Changing an antibody Fv against Mailhella TonB

The target was the energy transducer TonB from Mailhella, possibly a single domain of it: MEKAEKGRESEVLAVLLQAVEKHKRYPRQGRRSGAEGTCTLMVQVGGDGRVVSCTLAKVSGRSVLDAAAKRLGEKLVGLDVGSSGALKVLIPVHYRLTDR

The starting Fv, numbered sequentially along each chain, was: VH: QVQLVESGGGVVRPGRSLRLSCAASGFTFRYYEMNWVRQAPGKGLEWVAYISYDSGMTYYRDSVKGRFTISRDDSKNTLYLQMNSLRTEDTAVYYCARQTLGLSSGLNPILALDVWGLGTTVTVSS VL: DIVMTQSPLSLSVTPGEPASISCRSSQSLDESNGFTFLDWYLQKPGHSPQLLIYLVSNRFSGVPDRFSGSGSGTEYTLKISRVEAEDVGVYYCMQIGPDTYTFGQGTKLEIK

Modelled complex:
Amino acid sequence: MEKAEKGRESEVLAVLLQAVEKHKRYPRQGRRSGAEGTCTLMVQVGGDGRVVSCTLAKVSGRSVLDAAAKRLGEKLVGLDVGSSGALKVLIPVHYRLTDR
Amino acid sequence: QVQLVESGGGVVRPGRSLRLSCAASGFTFRYYEMNWVRQAPGKGLEWVAYISYDSGMTYYRDSVKGRFTISRDDSKNTLYLQMNSLRTEDTAVYYCARQTLGLSSGLNPILALDVWGLGTTVTVSS
Amino acid sequence: DIVMTQSPLSLSVTPGEPASISCRSSQSLDESNGFTFLDWYLQKPGHSPQLLIYLVSNRFSGVPDRFSGSGSGTEYTLKISRVEAEDVGVYYCMQIGPDTYTFGQGTKLEIK
Repeated sequence: MEKAEKGRESEVLAVLLQAVEKHKRYPRQGRRSGAEGTCTLMVQVGGDGRVVSCTLAKVSGRSVLDAAAKRLGEKLVGLDVGSSGALKVLIPVHYRLTDR
Repeated sequence: QVQLVESGGGVVRPGRSLRLSCAASGFTFRYYEMNWVRQAPGKGLEWVAYISYDSGMTYYRDSVKGRFTISRDDSKNTLYLQMNSLRTEDTAVYYCARQTLGLSSGLNPILALDVWGLGTTVTVSS
Repeated sequence: DIVMTQSPLSLSVTPGEPASISCRSSQSLDESNGFTFLDWYLQKPGHSPQLLIYLVSNRFSGVPDRFSGSGSGTEYTLKISRVEAEDVGVYYCMQIGPDTYTFGQGTKLEIK
């Protein structure tokens, strides 16, 4: 049980981080204004292993990036992360101008 | 099982450089944010630098910006701190610290420094 | 940057008696969704720091229930209901901001 939870932790993180990278879009206005920073999303996973909500837990201090992270979070709702029970996860979303 | 081990400390004169390493084991290093924290002799803890899991973001305390560079090599499970233009004020024990992503089964998530190394000592003196 | 101010800076306690350590931030640490990223660390003599409390009031794995945290806004408190010899060391609060992390100065706990 404990070993299985460790393996699931890695797998859950991989699914979530991959989904973040897949859906992340640098907001056009943020890129033009030179906005960079980190937002943190709180991902709530239900008992069936699917994301039930994803909200902004920490702001970046740049409203255009915060809004982009919130929109990203909305795209994660319903994602199957493969967990056997409910979870809460804090996931960073990084916006750096050298990224695509 | 989960372990962080720092190395690369030493005694150097002001203006010189050192590179610290932190070897990680017992966890999937590439999924975790990492930090350096230092402690001058007889003083309190002082956060130095942060690097995101994907190396996309780095943050530094103001007093080290432009002189220190945090980096990571996920293929070697190793965190680095390149310290250039060292000053006597940089004399400290330097700790490597893991920042958890806050996975929690039904509990509130953690965003804290949950694993610390033993530290490596940097002495900058003339 | 947010300044974290601890008081007292030093505390001497008779074994079995309670202890209370305060941490004040220069601005509110509360986040919009109800999270407050304020942690407490203990550094025992000769050891690396260890996490005690996260999100103001949650004990980290293995931390005895005699430790409790509370607070909101700019005022935070760590309490030890009955101090034991193993509790000696320096206690630090820490805040996690958007691009900087800040420790308090530390509070040294000694046994009288």

All structures and outcomes here were computed rather than measured, so real binding may differ.

In silico, the affinity of heavy-chain p.Leu111Thr was on par with that of the starting design, which remained the incumbent. Both leucine and threonine at this CDR-H3 position rested against target Leu90, so the smaller, more polar side chain apparently supplied enough contact.

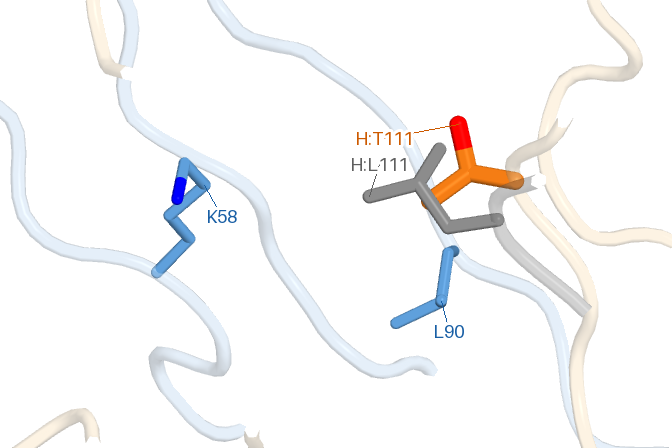
Heavy-chain p.Leu111Thr near target Lys58 and Leu90, with the old side chain gray, the new one orange and target residues blue. These views use one predicted model apiece and draw its polar contacts as dashes; the text counts only contacts that most of the models share.

I'd call heavy-chain p.Tyr53Val a loser for predicted binding. The CDR-H2 tyrosine had lain against target Leu17, Pro92 and His94 and hydrogen-bonded to Glu21. The candidate could not be placed reliably, but valine presumably lacked the reach and the hydroxyl to take over.

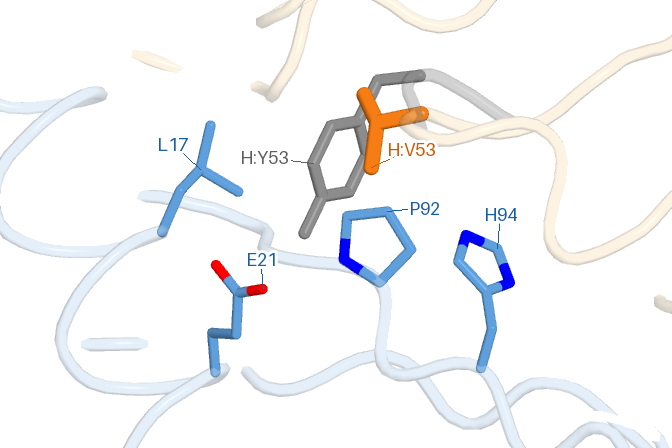
Heavy-chain p.Tyr53Val with target Leu17, Glu21, Pro92 and His94.

The predictions flagged heavy-chain p.Leu103Lys + p.Asn108Gln as a possible no-op for affinity. In CDR-H3, Leu103 had touched target Glu9, Leu13 and Val89, whereas lysine kept only Glu9 and added a backbone hydrogen bond to it. Residue 108 grazed target Lys88 either way, and heavy-chain Leu111 lost target Leu90. The polar gain may have offset the lost packing; the incumbent stayed.

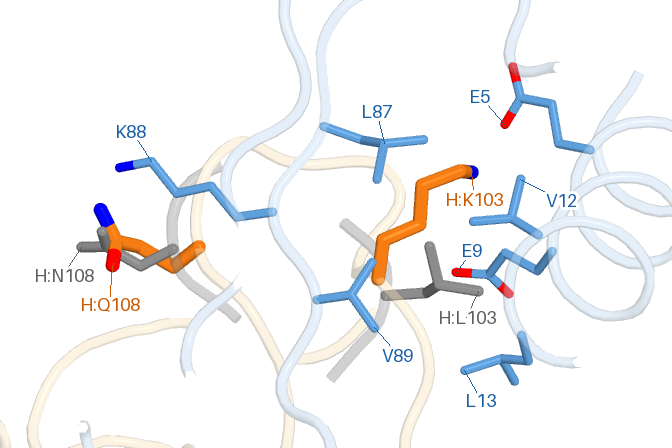
Heavy-chain p.Leu103Lys + p.Asn108Gln with target Glu9, Leu13, Lys88 and Val89.

For heavy-chain p.Tyr53Asp + p.Ser104Ala, the computed verdict was strongly destabilizing for binding. No trustworthy pose emerged. Aspartate removed the aromatic ring and would have put a negative charge near target Glu21. Ser104 in CDR-H3 had bonded to target Lys88 backbone to backbone, which alanine could also do, so I suspected the aspartate, though this pair could not prove it.

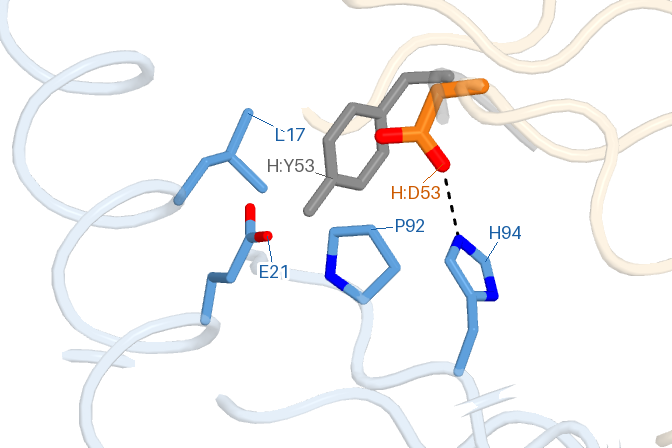
Heavy-chain p.Tyr53Asp with target Leu17, Glu21, Pro92 and His94.

With heavy-chain p.Tyr59Glu + light-chain p.Ile96Leu, predicted affinity sank below the incumbent's. Tyr59 in CDR-H2 had hydrogen-bonded to the backbone and side chain of target Thr38, and the backbone of Ile96 in CDR-L3 to target Lys58. The shorter glutamate may have missed Thr38, but the new geometry was uncertain and either change could have been responsible.

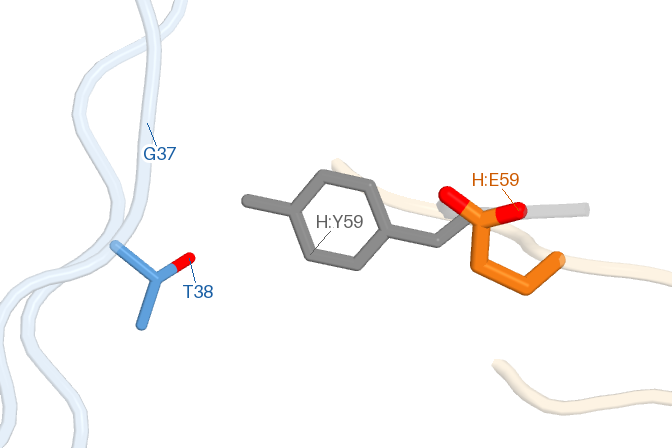
Heavy-chain p.Tyr59Glu with target Gly37 and Thr38.

In silico, heavy-chain p.Leu101Pro + light-chain p.Pro98Leu improved affinity over the incumbent and replaced it. Pro101 in CDR-H3 gave up target Pro92 but kept the Leu13 contact and the main-chain hydrogen bond with Leu90. In CDR-L3, Pro98 had only skimmed target Lys58, Val59 and Ser60, while leucine settled onto Ser60 and Gly61. Better coverage of that target loop and a stiffer CDR-H3 were both plausible reasons.

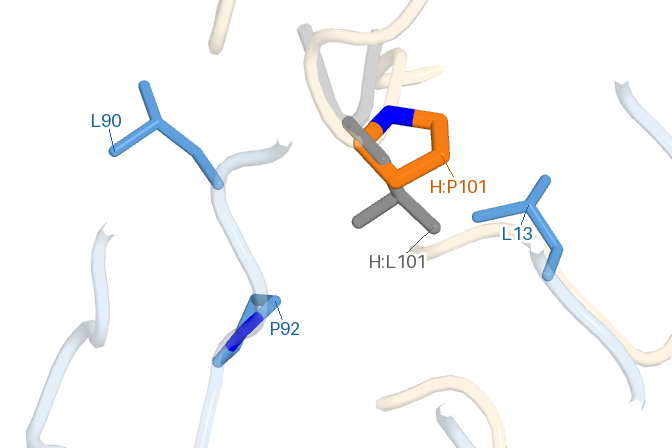
Heavy-chain p.Leu101Pro with target Leu13, Leu90 and Pro92.

I'd call heavy-chain p.Pro109Tyr + light-chain p.Leu98Tyr a big loser for modelled binding. Pro109 in CDR-H3 had sat on the target strand at Lys88, Val89 and Leu90, and Leu98 on target Ser60 and Gly61. Bulky rings may have overcrowded these sites, although there was no dependable structure to check.

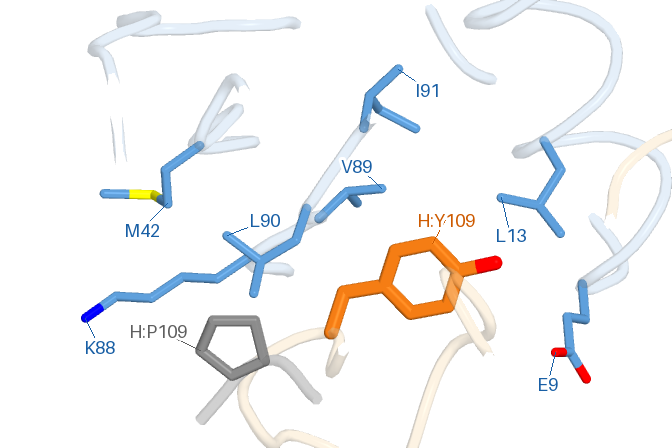
Heavy-chain p.Pro109Tyr with target Lys88, Val89 and Leu90.

Heavy-chain p.Asp54Asn was flagged for a predicted affinity gain and became the incumbent. The CDR-H2 aspartate had been close to target Glu21, another negative charge. Asparagine, similar in size but neutral, made no persistent target contact, so the benefit probably came from removing repulsion.

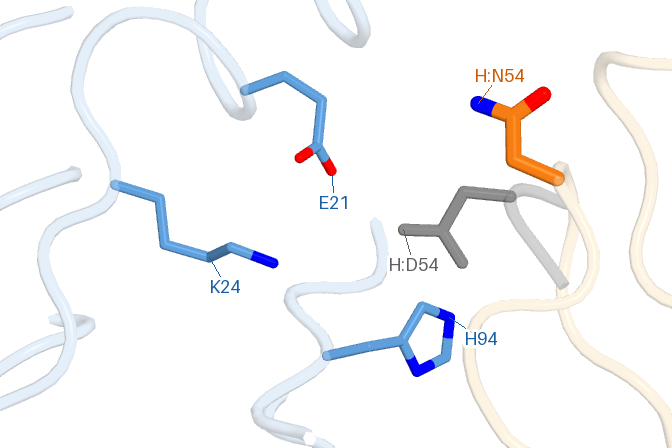
Heavy-chain p.Asp54Asn with target Glu21, Lys24 and His94.

The computed verdict on heavy-chain p.Met57Ser + light-chain p.Thr36Ile was destabilizing for binding. Met57 in CDR-H2 had spanned target Gly37, His94 and Arg96; serine gained a hydrogen bond to His94 but lost Gly37. Residue 36 in CDR-L1 had no lasting target contact in either form. Elsewhere, heavy-chain Ser55 lost its backbone bond to target Arg96, and light-chain Asn33 let go of target Ala57.

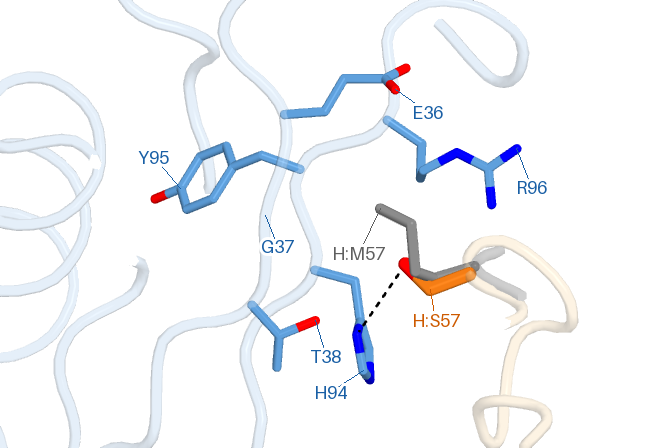
Heavy-chain p.Met57Ser with target Gly37, His94 and Arg96.

With heavy-chain p.Tyr53Phe + light-chain p.Asn33Gln, expected affinity fell far below the incumbent's. Phenylalanine preserved the ring contacts but could not hydrogen-bond to target Glu21. In CDR-L1, Asn33 had bonded to the backbone of target Leu56 and Ala57, while the longer glutamine merely leaned on Leu56. Heavy-chain Tyr59 also lost its bond to the target Thr38 backbone. The missing hydrogen bonds probably mattered, though I could not divide the blame.

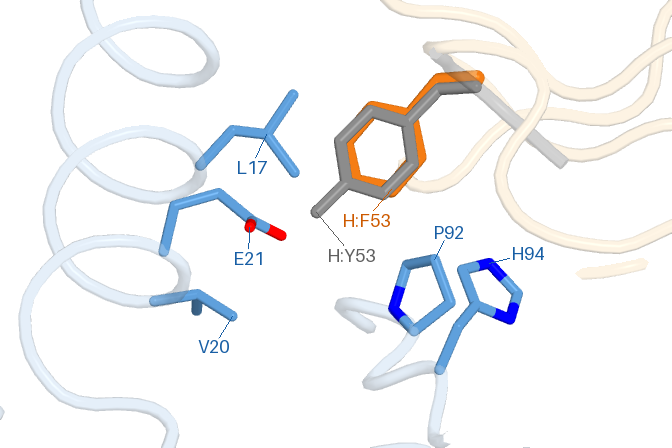
Heavy-chain p.Tyr53Phe with target Leu17, Glu21, Pro92 and His94.

In silico, the affinity of heavy-chain p.Met57Ser alone declined relative to the incumbent. Serine again touched target His94 and Arg96, hydrogen-bonded to His94 and missed Gly37. A regained backbone bond between heavy-chain Pro101 and target Leu90 did not rescue it. Isolating the change suggested that methionine's long, nonpolar side chain was worth more here than serine's hydrogen bond.

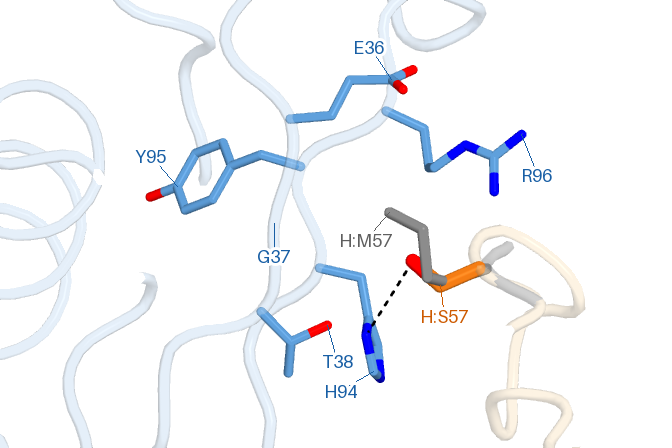
Heavy-chain p.Met57Ser beside target Gly37, His94, Tyr95 and Arg96.

I'd call heavy-chain p.Tyr59Ser + light-chain p.Leu98His a loser for predicted binding. Serine no longer reached target Thr38, and histidine traded leucine's coverage of target Val59, Ser60 and Gly61 for a faint touch on Lys58. The heavy-chain Ser55 bond to target Arg96 and the light-chain Glu31 salt bridge to target Lys58 also disappeared, although heavy-chain Pro101 regained its backbone bond. Either change could have hurt.

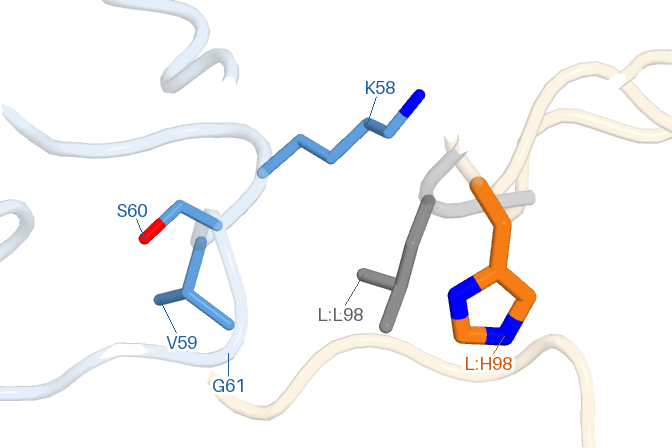
Light-chain p.Leu98His with target Lys58, Val59, Ser60 and Gly61.

The flag on heavy-chain p.Thr28Ser + p.Tyr31Trp was a predicted affinity gain, and both CDR-H1 changes were carried forward. Tyr31 had covered Leu13, Ala14 and Leu17 on the target helix, while tryptophan lay further along, on Ala14, Leu17 and Gln18. Ser28 only brushed target Ser10, losing threonine's hydrogen bond. Heavy-chain Thr100 gained a bond to target Glu9, and heavy-chain Gly56 lost its backbone bond to target Arg96. The broader ring may have suited the helix, but neither change was tested alone.

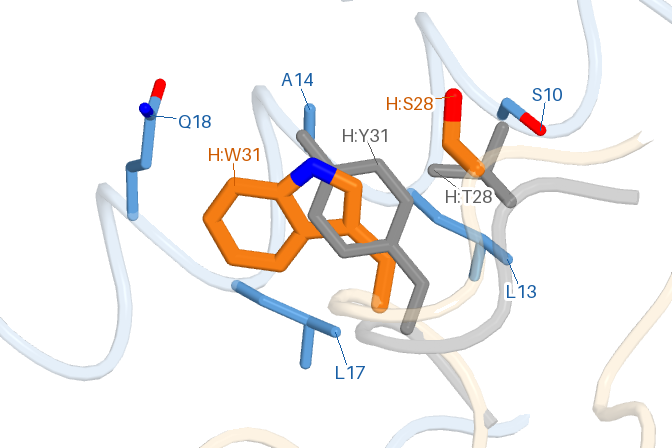
Heavy-chain p.Thr28Ser + p.Tyr31Trp with target Ser10, Leu13, Ala14, Leu17 and Gln18.

For heavy-chain p.Leu111Phe, the modelled verdict was destabilizing for binding. Phenylalanine pressed against target Leu90, which leucine by then hardly reached, and the heavy-chain Gly56 bond returned, while heavy-chain Tyr59 lost its packing against target Thr38. These contacts did not clearly explain the decline.

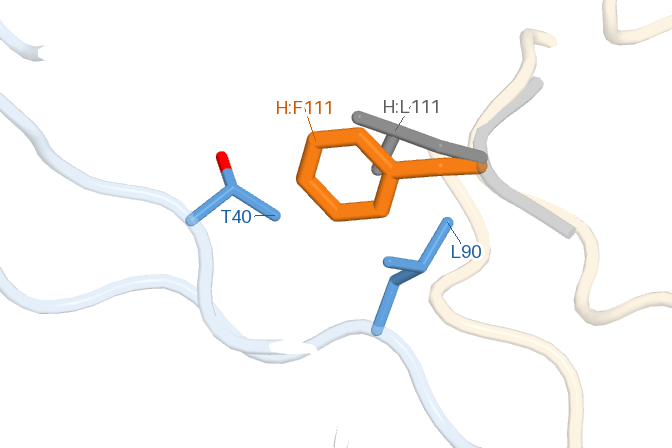
Heavy-chain p.Leu111Phe with target Thr40 and Leu90.

With the reversions heavy-chain p.Pro101Leu + light-chain p.Leu98Pro, predicted affinity dropped below the incumbent's. Leu101 recovered target Pro92 and the backbone bond with Leu90, and the heavy-chain Gly56 bond reappeared. However, Pro98 made only glancing contacts where leucine had rested on target Val59 and Gly61. This supported the earlier pair without separating its members.

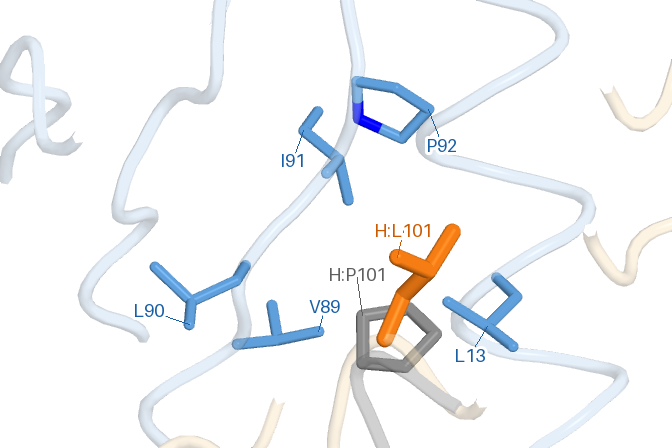
Heavy-chain p.Pro101Leu with target Leu13, Leu90 and Pro92.

In silico, light-chain p.Ile96Asp lowered affinity relative to the incumbent. Its backbone still hydrogen-bonded to target Lys58, no salt bridge appeared, and heavy-chain Gly56 regained its bond to target Arg96. The contacts left the loss unexplained; one possibility was the cost of partly burying an unpaired charge.

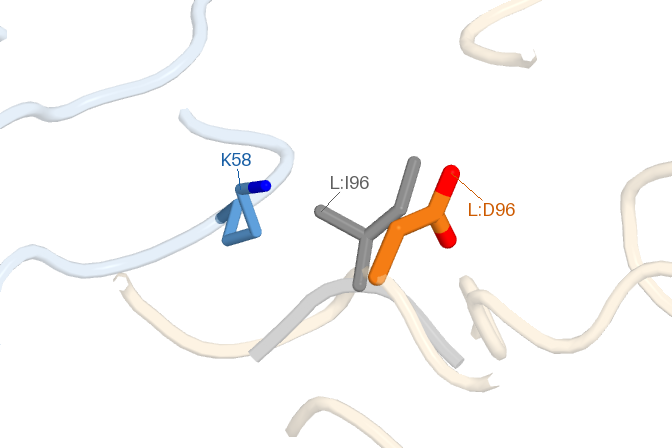
Light-chain p.Ile96Asp with target Lys58.

I'd call heavy-chain p.Trp31Tyr + p.Gly56Lys a major loser for predicted binding. Tyrosine touched target Ser10, Leu13, Ala14 and Leu17 but gave up Gln18. In CDR-H2, Gly56 had grazed target Arg96; lysine made a backbone bond to it and a salt bridge to target Asp99, but approached the positive target Lys24. The pose shifted, heavy-chain Tyr50 lost target His94, and heavy-chain Tyr59 lost the target Thr38 backbone. Repulsion, reduced loop flexibility or the smaller ring could all have contributed.

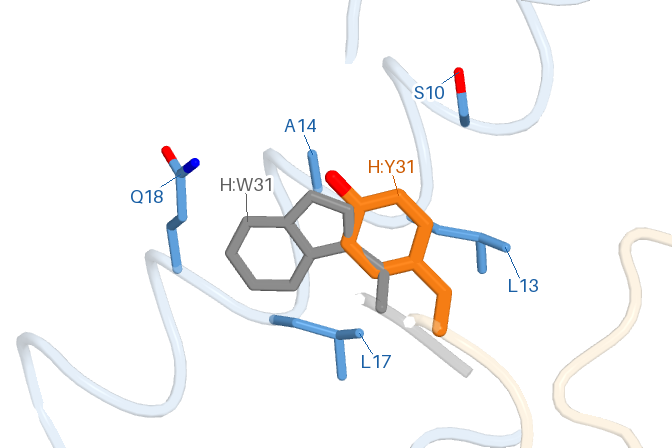
Heavy-chain p.Trp31Tyr with target Ser10, Leu13, Ala14, Leu17 and Gln18.

The best design overall carried heavy-chain p.Thr28Ser + p.Tyr31Trp + p.Asp54Asn + p.Leu101Pro and light-chain p.Pro98Leu. Its predicted binding was far better than the starting design's, and its interface was modelled with confidence.

Its sequence was: VH: QVQLVESGGGVVRPGRSLRLSCAASGFSFRWYEMNWVRQAPGKGLEWVAYISYNSGMTYYRDSVKGRFTISRDDSKNTLYLQMNSLRTEDTAVYYCARQTPGLSSGLNPILALDVWGLGTTVTVSS VL: DIVMTQSPLSLSVTPGEPASISCRSSQSLDESNGFTFLDWYLQKPGHSPQLLIYLVSNRFSGVPDRFSGSGSGTEYTLKISRVEAEDVGVYYCMQIGLDTYTFGQGTKLEIK

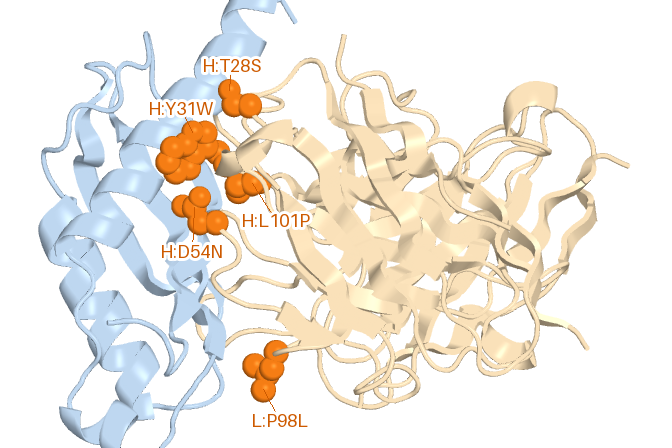
The whole final complex, with the target pale blue, the binder pale orange and side chains that differ from the start as orange spheres.

Taken together, the predictions favored aromatic side chains against the target helix: heavy-chain Trp31, introduced alongside Ser28, and Tyr53, with its ring on target Leu17 and Pro92 and its hydroxyl toward Glu21. Elsewhere in the heavy chain they favored neutral Asn54, long Met57 across target Gly37, His94 and Arg96, and, judging from paired changes, Tyr59 at target Thr38 and compact prolines at 101 and 109 near target Leu90. In the light chain they preferred nonpolar Ile96 and, again from pairs, Leu98 on the target loop and Asn33 bonded to the target backbone. Light-chain Glu31, Phe35 and Phe37 also engaged the region around target Ala57 and Lys58 but went untested.

The predictions argued against placing like charges near target Glu21 or possibly Lys24, shortening heavy-chain residues 53, 57 or 59, and adding aromatic bulk at heavy-chain 109 or 111 or light-chain 98.